User: The target is SH3 domain-binding glutamic acid-rich-like protein from Parasitiformes.

Target sequence: MVIKMYVSGISASKEVKKNQQRALMILESIKVPFESIDITEPGKEEDRDFMKEHCKKVDGVCTLPPHFFNEKEYCGDFEDFDQATEEDRLILFLKLDPSEYNLNGSHDRASAPKACTTTTA

Starting antibody Fv, with heavy (H:) and light (L:) chains each numbered sequentially: VH: QVHLQQSGAELMKPGASVKISCKATGYTITDNMMEWVKQRPGHGLEWLGEIVPVLRKAHYNEKFKGKATFTTDTSSNTAYMQLSSLTSEDSAVYYCSRGSYERGMDYWGQGTSVTVSS VL: DIVMTQATPSIPVTPGESVSISCRSNKSLLFSIGNYRLYWFLQRPGQSPRLLIFRASNRDSGVPDRFSGSGSGTAFTLRISRVEAADVGIYFCLQNAFLPSTFGAGTKLELK

Predicted complex (target, then binder):
């Protein structure tokens, strides 16, 4: 099973770049194997079209990248990913088998206080 | 020009605790993971774990769980590692290293020597 | 834990020679297509480790092209052509495909 993270590299706004970096860091930290697919790269037209066909839409327009797939099955956009992370259910959100991963996504944050994005002194 | 500056050498007594700092310049620590590595002569390099500052979450090598605690202070752009209940086995050089998805451990601090007297 | 094996603890060399350093894992380090989570570091005497190669075959910025990485699956090689005196030190491999990340024991490159 391969998680696919569809990203926008060239034209990404500051918010999109921030969200993409956060998602990359989270996936890396829990050692979930994934491919990052930059839909703005030459030769990625088929991948871009696939993403646009299946992504979450508001008023007929795909929500902002990144978008997450398990192979061909849509998991959600960054808002959904972030929500799943907050609710400690990331492995389930990615449609992965918890028994195959050392970390249970549904329990990653169950016993800890909700993290602030700053650890202000 | 990313740089990681670690605190100075520590001479400690058994049973004490020590806190090592790792101040980052040239990037914001919430943009990356921070890795911690232990080096003893004859034992090579051992990964202690990592902290993901934006999530305030750490992954510890099970061998060091309860021994090492990772924290960050984003206002000072500094990562910390505390070692508790020190023994002679904790005498080592400790490194912080920036973790990135692309390049892994791409920048390393200069190391902090901890010596635990008998 | 994933065991990383560097079978040769020390390799004596003469400047100008080429050398290969091997690293094997007891489990495939394939993370995703084309992405082996295998890294090479050099630690010169008295210094902290320095990244040389990331993801099996990619040179880090500022690393001379006489360093190259290759391999796949469970077997990886760092090749150094035209060894220079500045290349002496200990070479470590690291896997970052599984928690905990683990290092090889190191291969010391030393002048004859």
């Amino acid at each position: 099973m391969v998680i696919k993270m569809y990203v926008s590299g060239i034209s990404a706004s500051k918010e999109v770049k921030k969200n993409q970096q956060r998602a990359l860091m989270i996936l890396e930290s829990i050692k979930v194997p994934f491919e990052s697919i930059d839909i703005t790269e030459p030769g990625k037209e088929e991948d871009r079209d696939f993403m646009k066909e299946h992504c979450k839409k508001v008023d007929g327009v795909c929500t902002l990248p990144p978008h997450f797939f398990n192979e061909k099955e849509y998991c959600g956009d960054f808002e959904d990913f972030d929500q799943a992370t907050e609710e400690d259910r990331l492995i389930l959100f990615l449609k992965l088998d918890p028994s195959e991963y050392n970390l249970n996504g549904s329990h990653d944050r169950a016993s800890a206080p909700k993290a602030c994005t700053t650890t202000t002194a | 020009q990313v740089h990681l500056q670690q605190s100075g050498a520590e001479l400690m007594k058994p049973g004490a605790s020590v806190k090592i700092s790792c101040k980052a310049t040239g990037y914001t620590i919430t943009d990356n993971m921070m890795e911690w590595v232990k080096q003893r002569p004859g034992h090579g390099l051992e990964w202690l774990g990592e902290i993901v500052p934006v999530l305030r979450k750490a992954h510890y090598n099970e061998k060091f769980k309860g021994k090492a605690t990772f924290t960050t202070d984003t206002s000072s752009n500094t990562a910390y590692m505390q070692l508790s209940s020190l023994t002679s086995e904790d005498s080592a050089v400790y490194y912080c290293s920036r973790g990135s998805y692309e390049r892994g451990m791409d920048y390393w601090g200069q190391g902090t020597s901890v010596t635990v007297s008998s | 834990d994933i065991v990383m094996t560097q079978a040769t603890p020390s390799i004596p060399v003469t400047p100008g020679e080429s050398v290969s350093i091997s690293c094997r894992s007891n489990k495939s380090l394939l993370f995703s297509i084309g992405n082996y989570r295998l890294y090479w570091f050099l630690q010169r005497p008295g210094q902290s480790p320095r990244l040389l190669i990331f993801r099996a075959s990619n040179r880090d910025s500022g690393v001379p092209d006489r360093f190259s990485g290759s391999g796949s699956g469970t077997a990886f090689t760092l090749r150094i052509s035209r060894v220079e005196a500045a290349d002496v030190g200990i070479y470590f491999c690291l896997q970052n495909a599984f928690l905990p990340s683990t290092f090889g024991a190191g291969t010391k490159l030393e002048l004859k």

Reply: All structures and outcomes here are computed predictions, not measurements.

User: Categorise the first trial, H:M33P + H:V52I: affinity-enhancing, affinity-reducing or affinity-neutral?

Reply: Predicted affinity-neutral, so the starting design remains the template. H:Met33 lies against target Met25, Glu28 and Ser29, whereas proline reaches only Met25. H:Ile52 trades Met25 for Ser29. The binder shifts, and new salt bridges to target Glu86 and Asp88 may offset the lost packing.

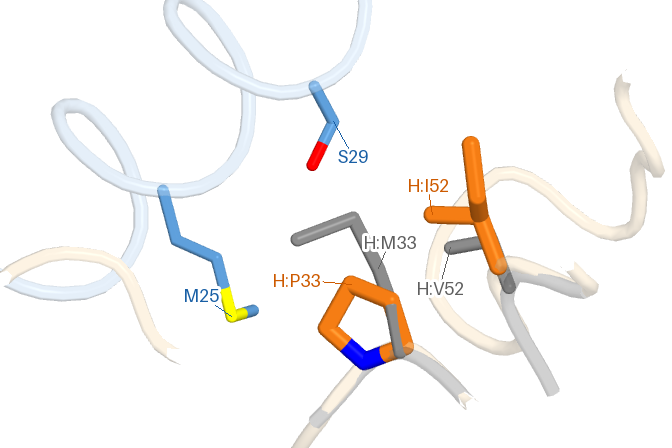
H:M33P + H:V52I near target Met25 and Ser29, with old side chains gray, new ones orange and target residues blue. Only one of the repeated predictions is pictured each time, with dashes for its possible hydrogen bonds; only those that persist from model to model count as bonds in the text.

User: How does H:H59Q + L:F31M affect the bound state?

Reply: It is predicted to be destabilised, with no reliable pose. H:His59 hydrogen-bonds to the backbone of target Ser29, and L:Phe31 covers target Lys31 through Phe34. Flexible replacements may hold these sites less well, though either could be responsible.

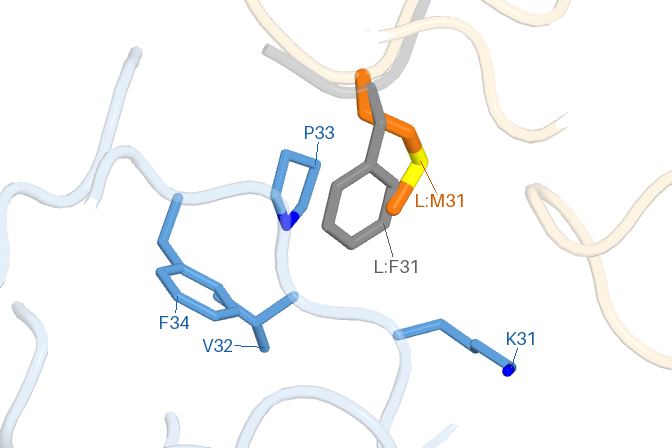
L:F31M overlaid on the template pose, beside target Lys31 through Phe34.

User: In what direction, if any, would H:Y101I + L:F98Y move binding?

Reply: Upward, by prediction, and this becomes the template. In CDR-H3, H:Tyr101 contacts target Leu24, Glu28 and Phe34. Isoleucine exchanges Phe34 for Met25, perhaps fitting the helix's nonpolar face more snugly. L:Tyr98, like the phenylalanine before it, only grazes target Lys31. Neither substitution is tested alone.

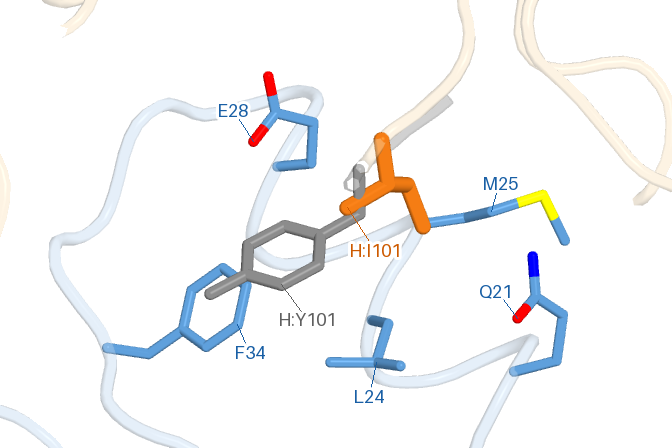
H:Y101I among target Leu24, Met25, Glu28 and Phe34.

User: How does H:E50S + L:S32V change affinity?

Reply: It probably lowers it sharply, and no dependable pose emerges. H:Glu50 only brushes target Ser29, and L:Ser32 target Phe34, so these contacts do not explain such a large loss.

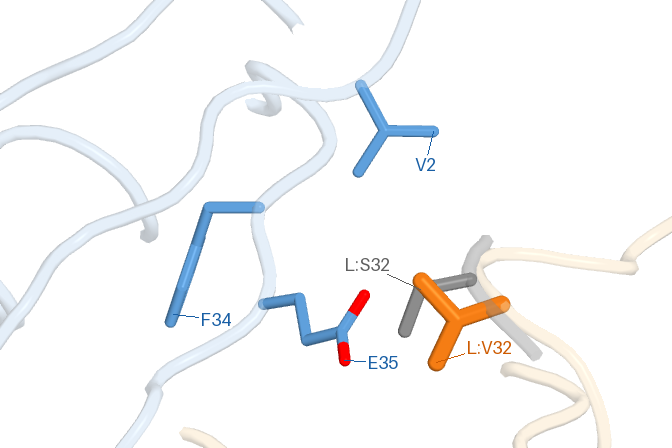
L:S32V overlaid on the template pose, near target Val2, Phe34 and Glu35.

User: How does H:V54Y + L:F31M fare against the template?

Reply: Far worse in the prediction, without a credible pose. H:Val54 rests on target Arg22 and Met25, where tyrosine may be too bulky. Methionine again removes the L:Phe31 ring from target Lys31, Val32 and Pro33.

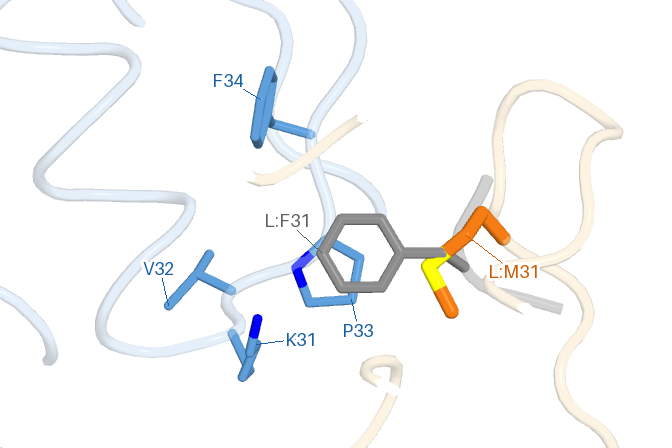
L:F31M overlaid on the template pose, next to target Lys31 through Phe34.

User: Is the H:M33F + L:S32T version a better binder than the template?

Reply: Yes, it is predicted to be, and it becomes the template. H:Phe33 keeps methionine's contacts with target Met25 and Glu28 and adds Ser29. L:Thr32 packs against target Val2 and Pro33, where serine merely skimmed Phe34. The broad ring and the extra methyl group may both fill space.

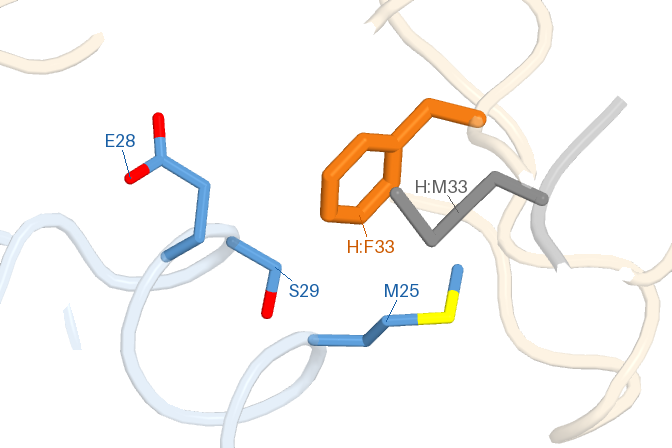
H:M33F against target Met25, Glu28 and Ser29.

User: Which category fits H:K57I + L:L99V?

Reply: Predicted affinity-reducing. L:Leu99 reaches target Ile30, Lys31 and Asp108, but the shorter valine keeps only Lys31, which plausibly costs packing. Either residue at H:57 makes only glancing contacts, mostly with the target's tail.

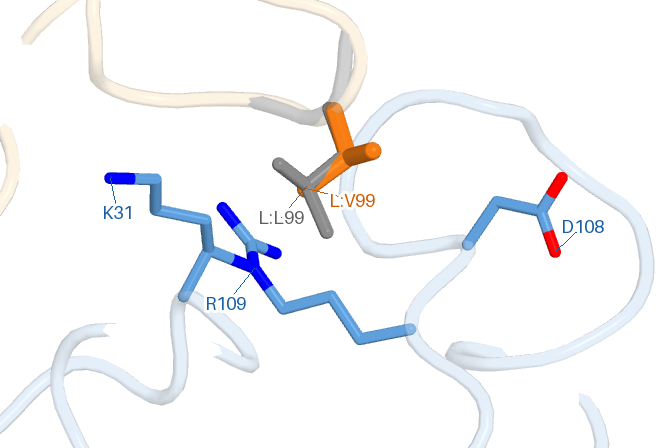
L:L99V near target Lys31, Asp108 and Arg109, with the old binder overlaid on the new pose.

User: What is the impact of H:F33L + H:I101V on the bound state?

Reply: The model has it destabilised. Leucine loses the contact H:Phe33 makes with target Met25, and H:Val52 loses Met25 too. H:Val101 keeps target Leu24 and Glu28 and picks up Met25, but two smaller side chains may cover the helix less fully.

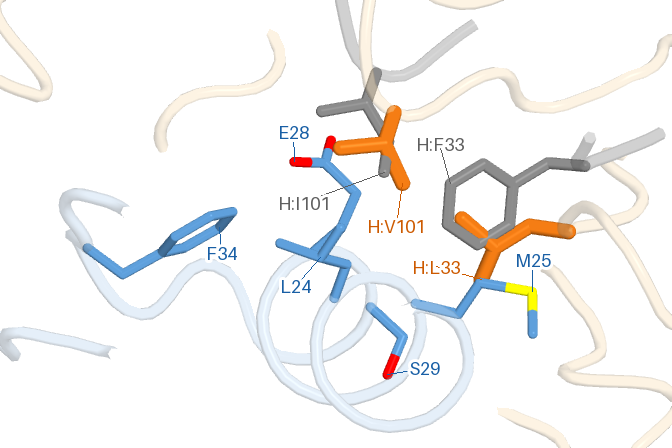
H:F33L + H:I101V beside target Leu24, Met25, Glu28 and Ser29.

User: Which way, if at all, would L:F31Y + L:L99F move binding?

Reply: Downward, as modelled. L:Tyr31 preserves the ring's packing and adds a hydrogen bond to the backbone of target Lys31. However, L:Phe99 gives up leucine's hold on target Ile30, Lys31 and Asp108, and L:Thr32 loses target Val2. These losses may outweigh the new bond.

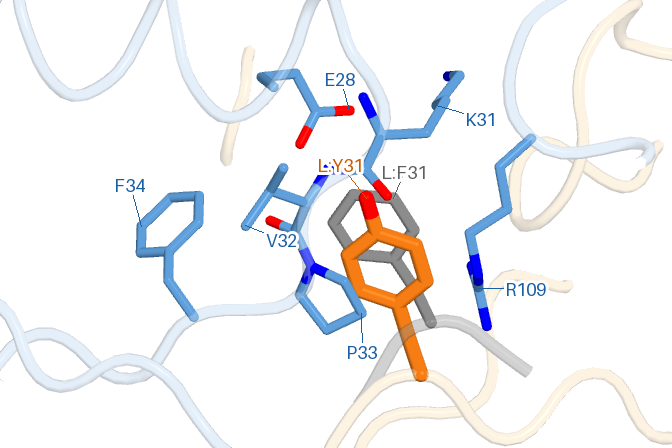
L:F31Y beside target Lys31 through Phe34.

User: What does H:K57L + L:F31R do to affinity?

Reply: It probably lowers it greatly, and no trustworthy pose is found. H:Lys57 is peripheral, whereas arginine replaces the well-packed L:Phe31 ring with a positive charge near target Lys31, a likely mismatch.

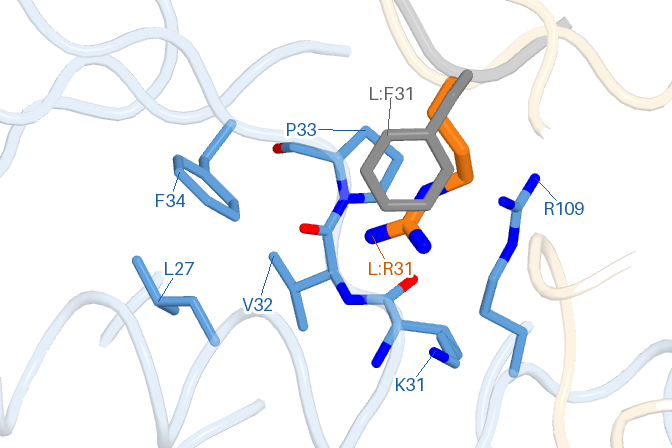
L:F31R overlaid on the template pose, near target Lys31 through Phe34 and Arg109.

User: How does H:A58T + L:F31R compare with the template?

Reply: It fares far worse computationally, again with no reliable pose. H:Ala58 hydrogen-bonds to target Thr119 through its backbone, which threonine could in principle also do. Suspicion falls on L:Arg31, shared with the previous trial.

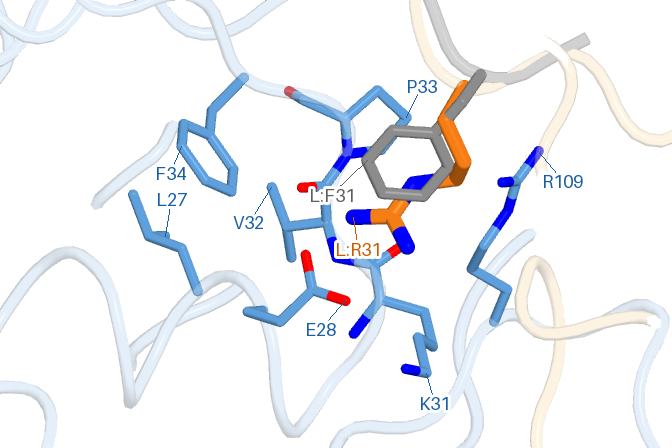
L:F31R overlaid on the template pose, among target Glu28, Lys31, Pro33 and Arg109.

User: Does H:E50V + L:L99V make a better binder?

Reply: No, it is predicted to be a much poorer one. L:Val99 keeps target Ile30 and Lys31 but loses Asp108. The binder shifts: H:His59 gains a hydrogen bond to target Ser29, while H:Phe33 loses Ser29 and L:Thr32 loses target Val2. H:Val50, like glutamate, scarcely meets Ser29. Both trials replacing H:Glu50 fare very poorly, hinting at an indirect structural role.

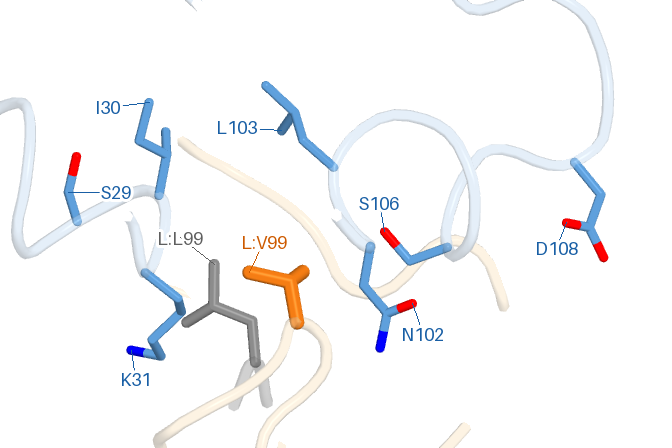
L:L99V near target Ile30, Lys31 and Asp108.

User: How would you categorise H:F33M + H:I101F?

Reply: Strongly affinity-reducing, by prediction. H:Met33 holds only target Glu28, losing Met25 and Ser29. H:Phe101 contacts target Leu24 and Glu28 just as isoleucine does, but its bulk may contribute to a shift that also separates L:Thr32 from target Val2.

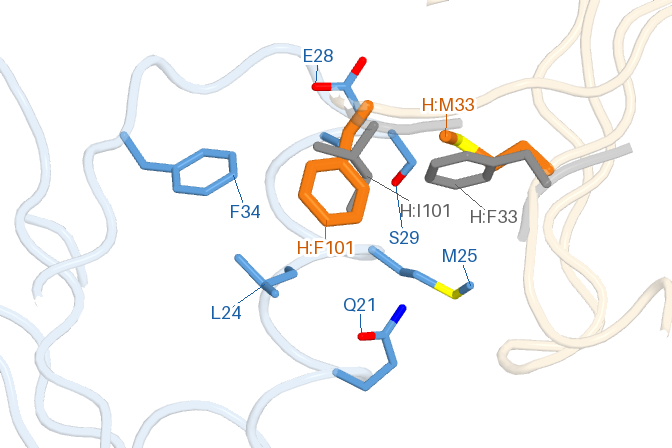
H:F33M + H:I101F beside target Leu24, Met25, Glu28 and Ser29.

User: How would you characterise the bound state with L:L99Y + L:S101Y?

Reply: It is predicted to be stabilised, and this becomes the template. In CDR-L3, L:Tyr99 gives up target Ile30 and Asp108, keeps Lys31 and hydrogen-bonds to the backbone of Ser29. L:Ser101 has no lasting contact, but tyrosine there both packs against and hydrogen-bonds to target Lys31. Tyrosine plausibly suits this site because its ring can lie along lysine's hydrocarbon stem while its hydroxyl finds a polar partner. L:Phe31 also regains target Phe34.

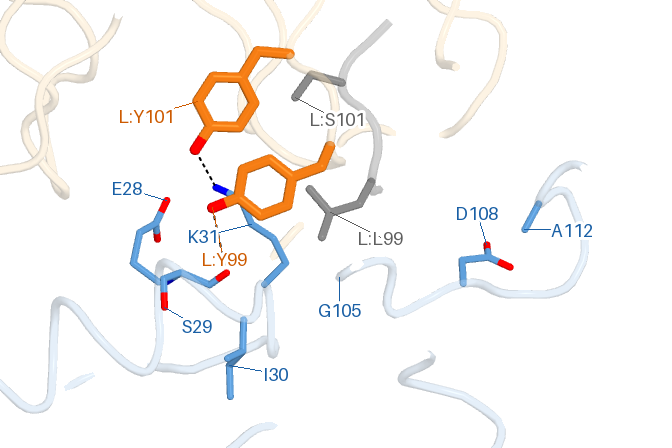
L:L99Y + L:S101Y around target Ser29, Ile30 and Lys31.

User: In what direction, if any, would H:K57L + H:A58T move binding?

Reply: Predicted binding stays about where it is, so the template stands. Neither original residue has a stable contact in this template, and of the replacements only H:Leu57 grazes target Ser29. This tolerance further implicates L:Arg31 in the earlier losses, although the template has since changed.

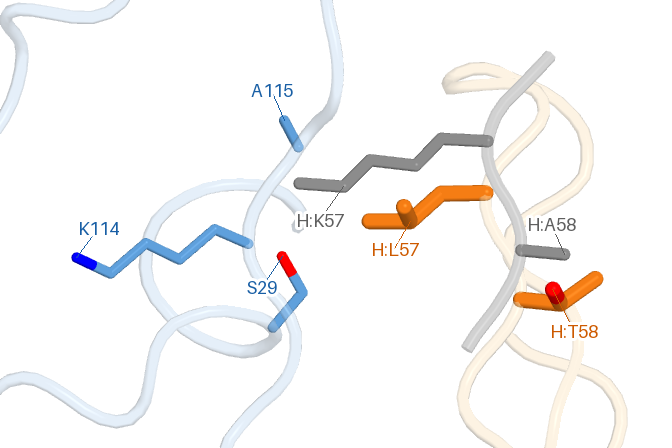
H:K57L + H:A58T near target Ser29, Lys114 and Ala115.

User: How does H:I101Y + L:Y101S change affinity?

Reply: It probably lowers it steeply, leaving no convincing pose. Serine removes the packing and hydrogen bond between L:Tyr101 and target Lys31, while tyrosine replaces the compact H:Ile101 against target Leu24, Met25 and Glu28. Both restore starting residues, so their effect seems to depend on the surrounding substitutions.

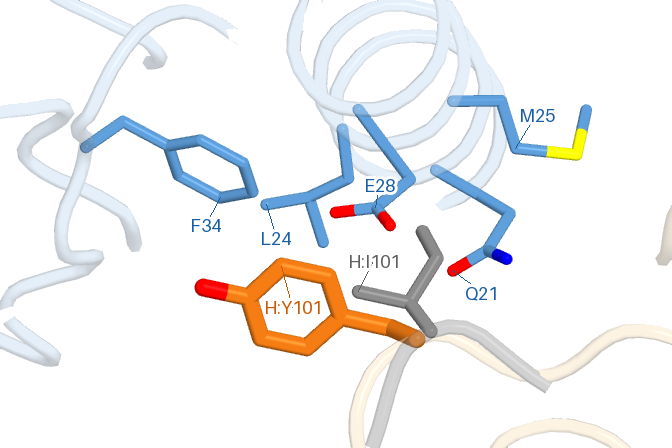
H:I101Y overlaid on the template pose, among target Leu24, Met25, Glu28 and Phe34.

User: Which design is best overall?

Reply: The current template, which carries H:M33F + H:Y101I + L:S32T + L:F98Y + L:L99Y + L:S101Y. It is predicted to bind far better than the starting design, with moderate confidence in the modelled interface.

Final sequence: VH: QVHLQQSGAELMKPGASVKISCKATGYTITDNFMEWVKQRPGHGLEWLGEIVPVLRKAHYNEKFKGKATFTTDTSSNTAYMQLSSLTSEDSAVYYCSRGSIERGMDYWGQGTSVTVSS VL: DIVMTQATPSIPVTPGESVSISCRSNKSLLFTIGNYRLYWFLQRPGQSPRLLIFRASNRDSGVPDRFSGSGSGTAFTLRISRVEAADVGIYFCLQNAYYPYTFGAGTKLELK

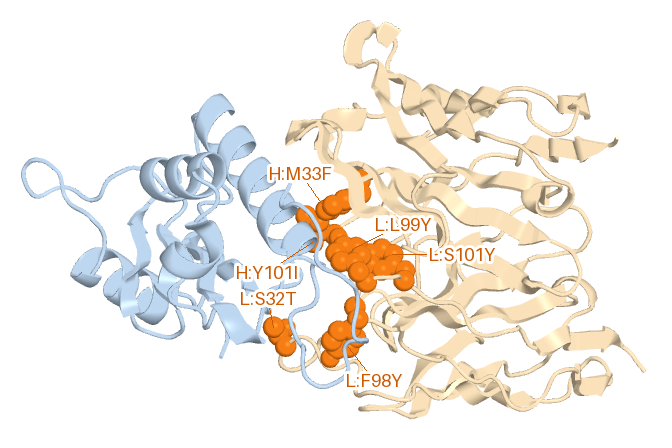
The final complex, with the target pale blue, the binder pale orange and substituted side chains as orange spheres.

User: What does this target want from a binder?

Reply: The predictions favor nonpolar cover for the target helix around Leu24 to Ser29: an aromatic ring at H:33 and a compact, branched isoleucine at H:101, flanked by H:Val54, H:Leu55 and H:His59. L:Arg37 supplies a salt bridge to target Glu28.

For target Lys31 through Phe34, they favor phenylalanine at L:31, with a small threonine at L:32 reaching target Val2. Tyrosines at L:99 and L:101 pack around target Lys31 and add hydrogen bonds to it and to the Ser29 backbone. H:57 and H:58 appear tolerant.

They disfavor methionine or arginine at L:31, valine or phenylalanine at L:99, smaller side chains at H:33, aromatics at H:101 or H:54, and replacing H:Glu50. Because every trial pairs two substitutions, each single-position preference remains an inference.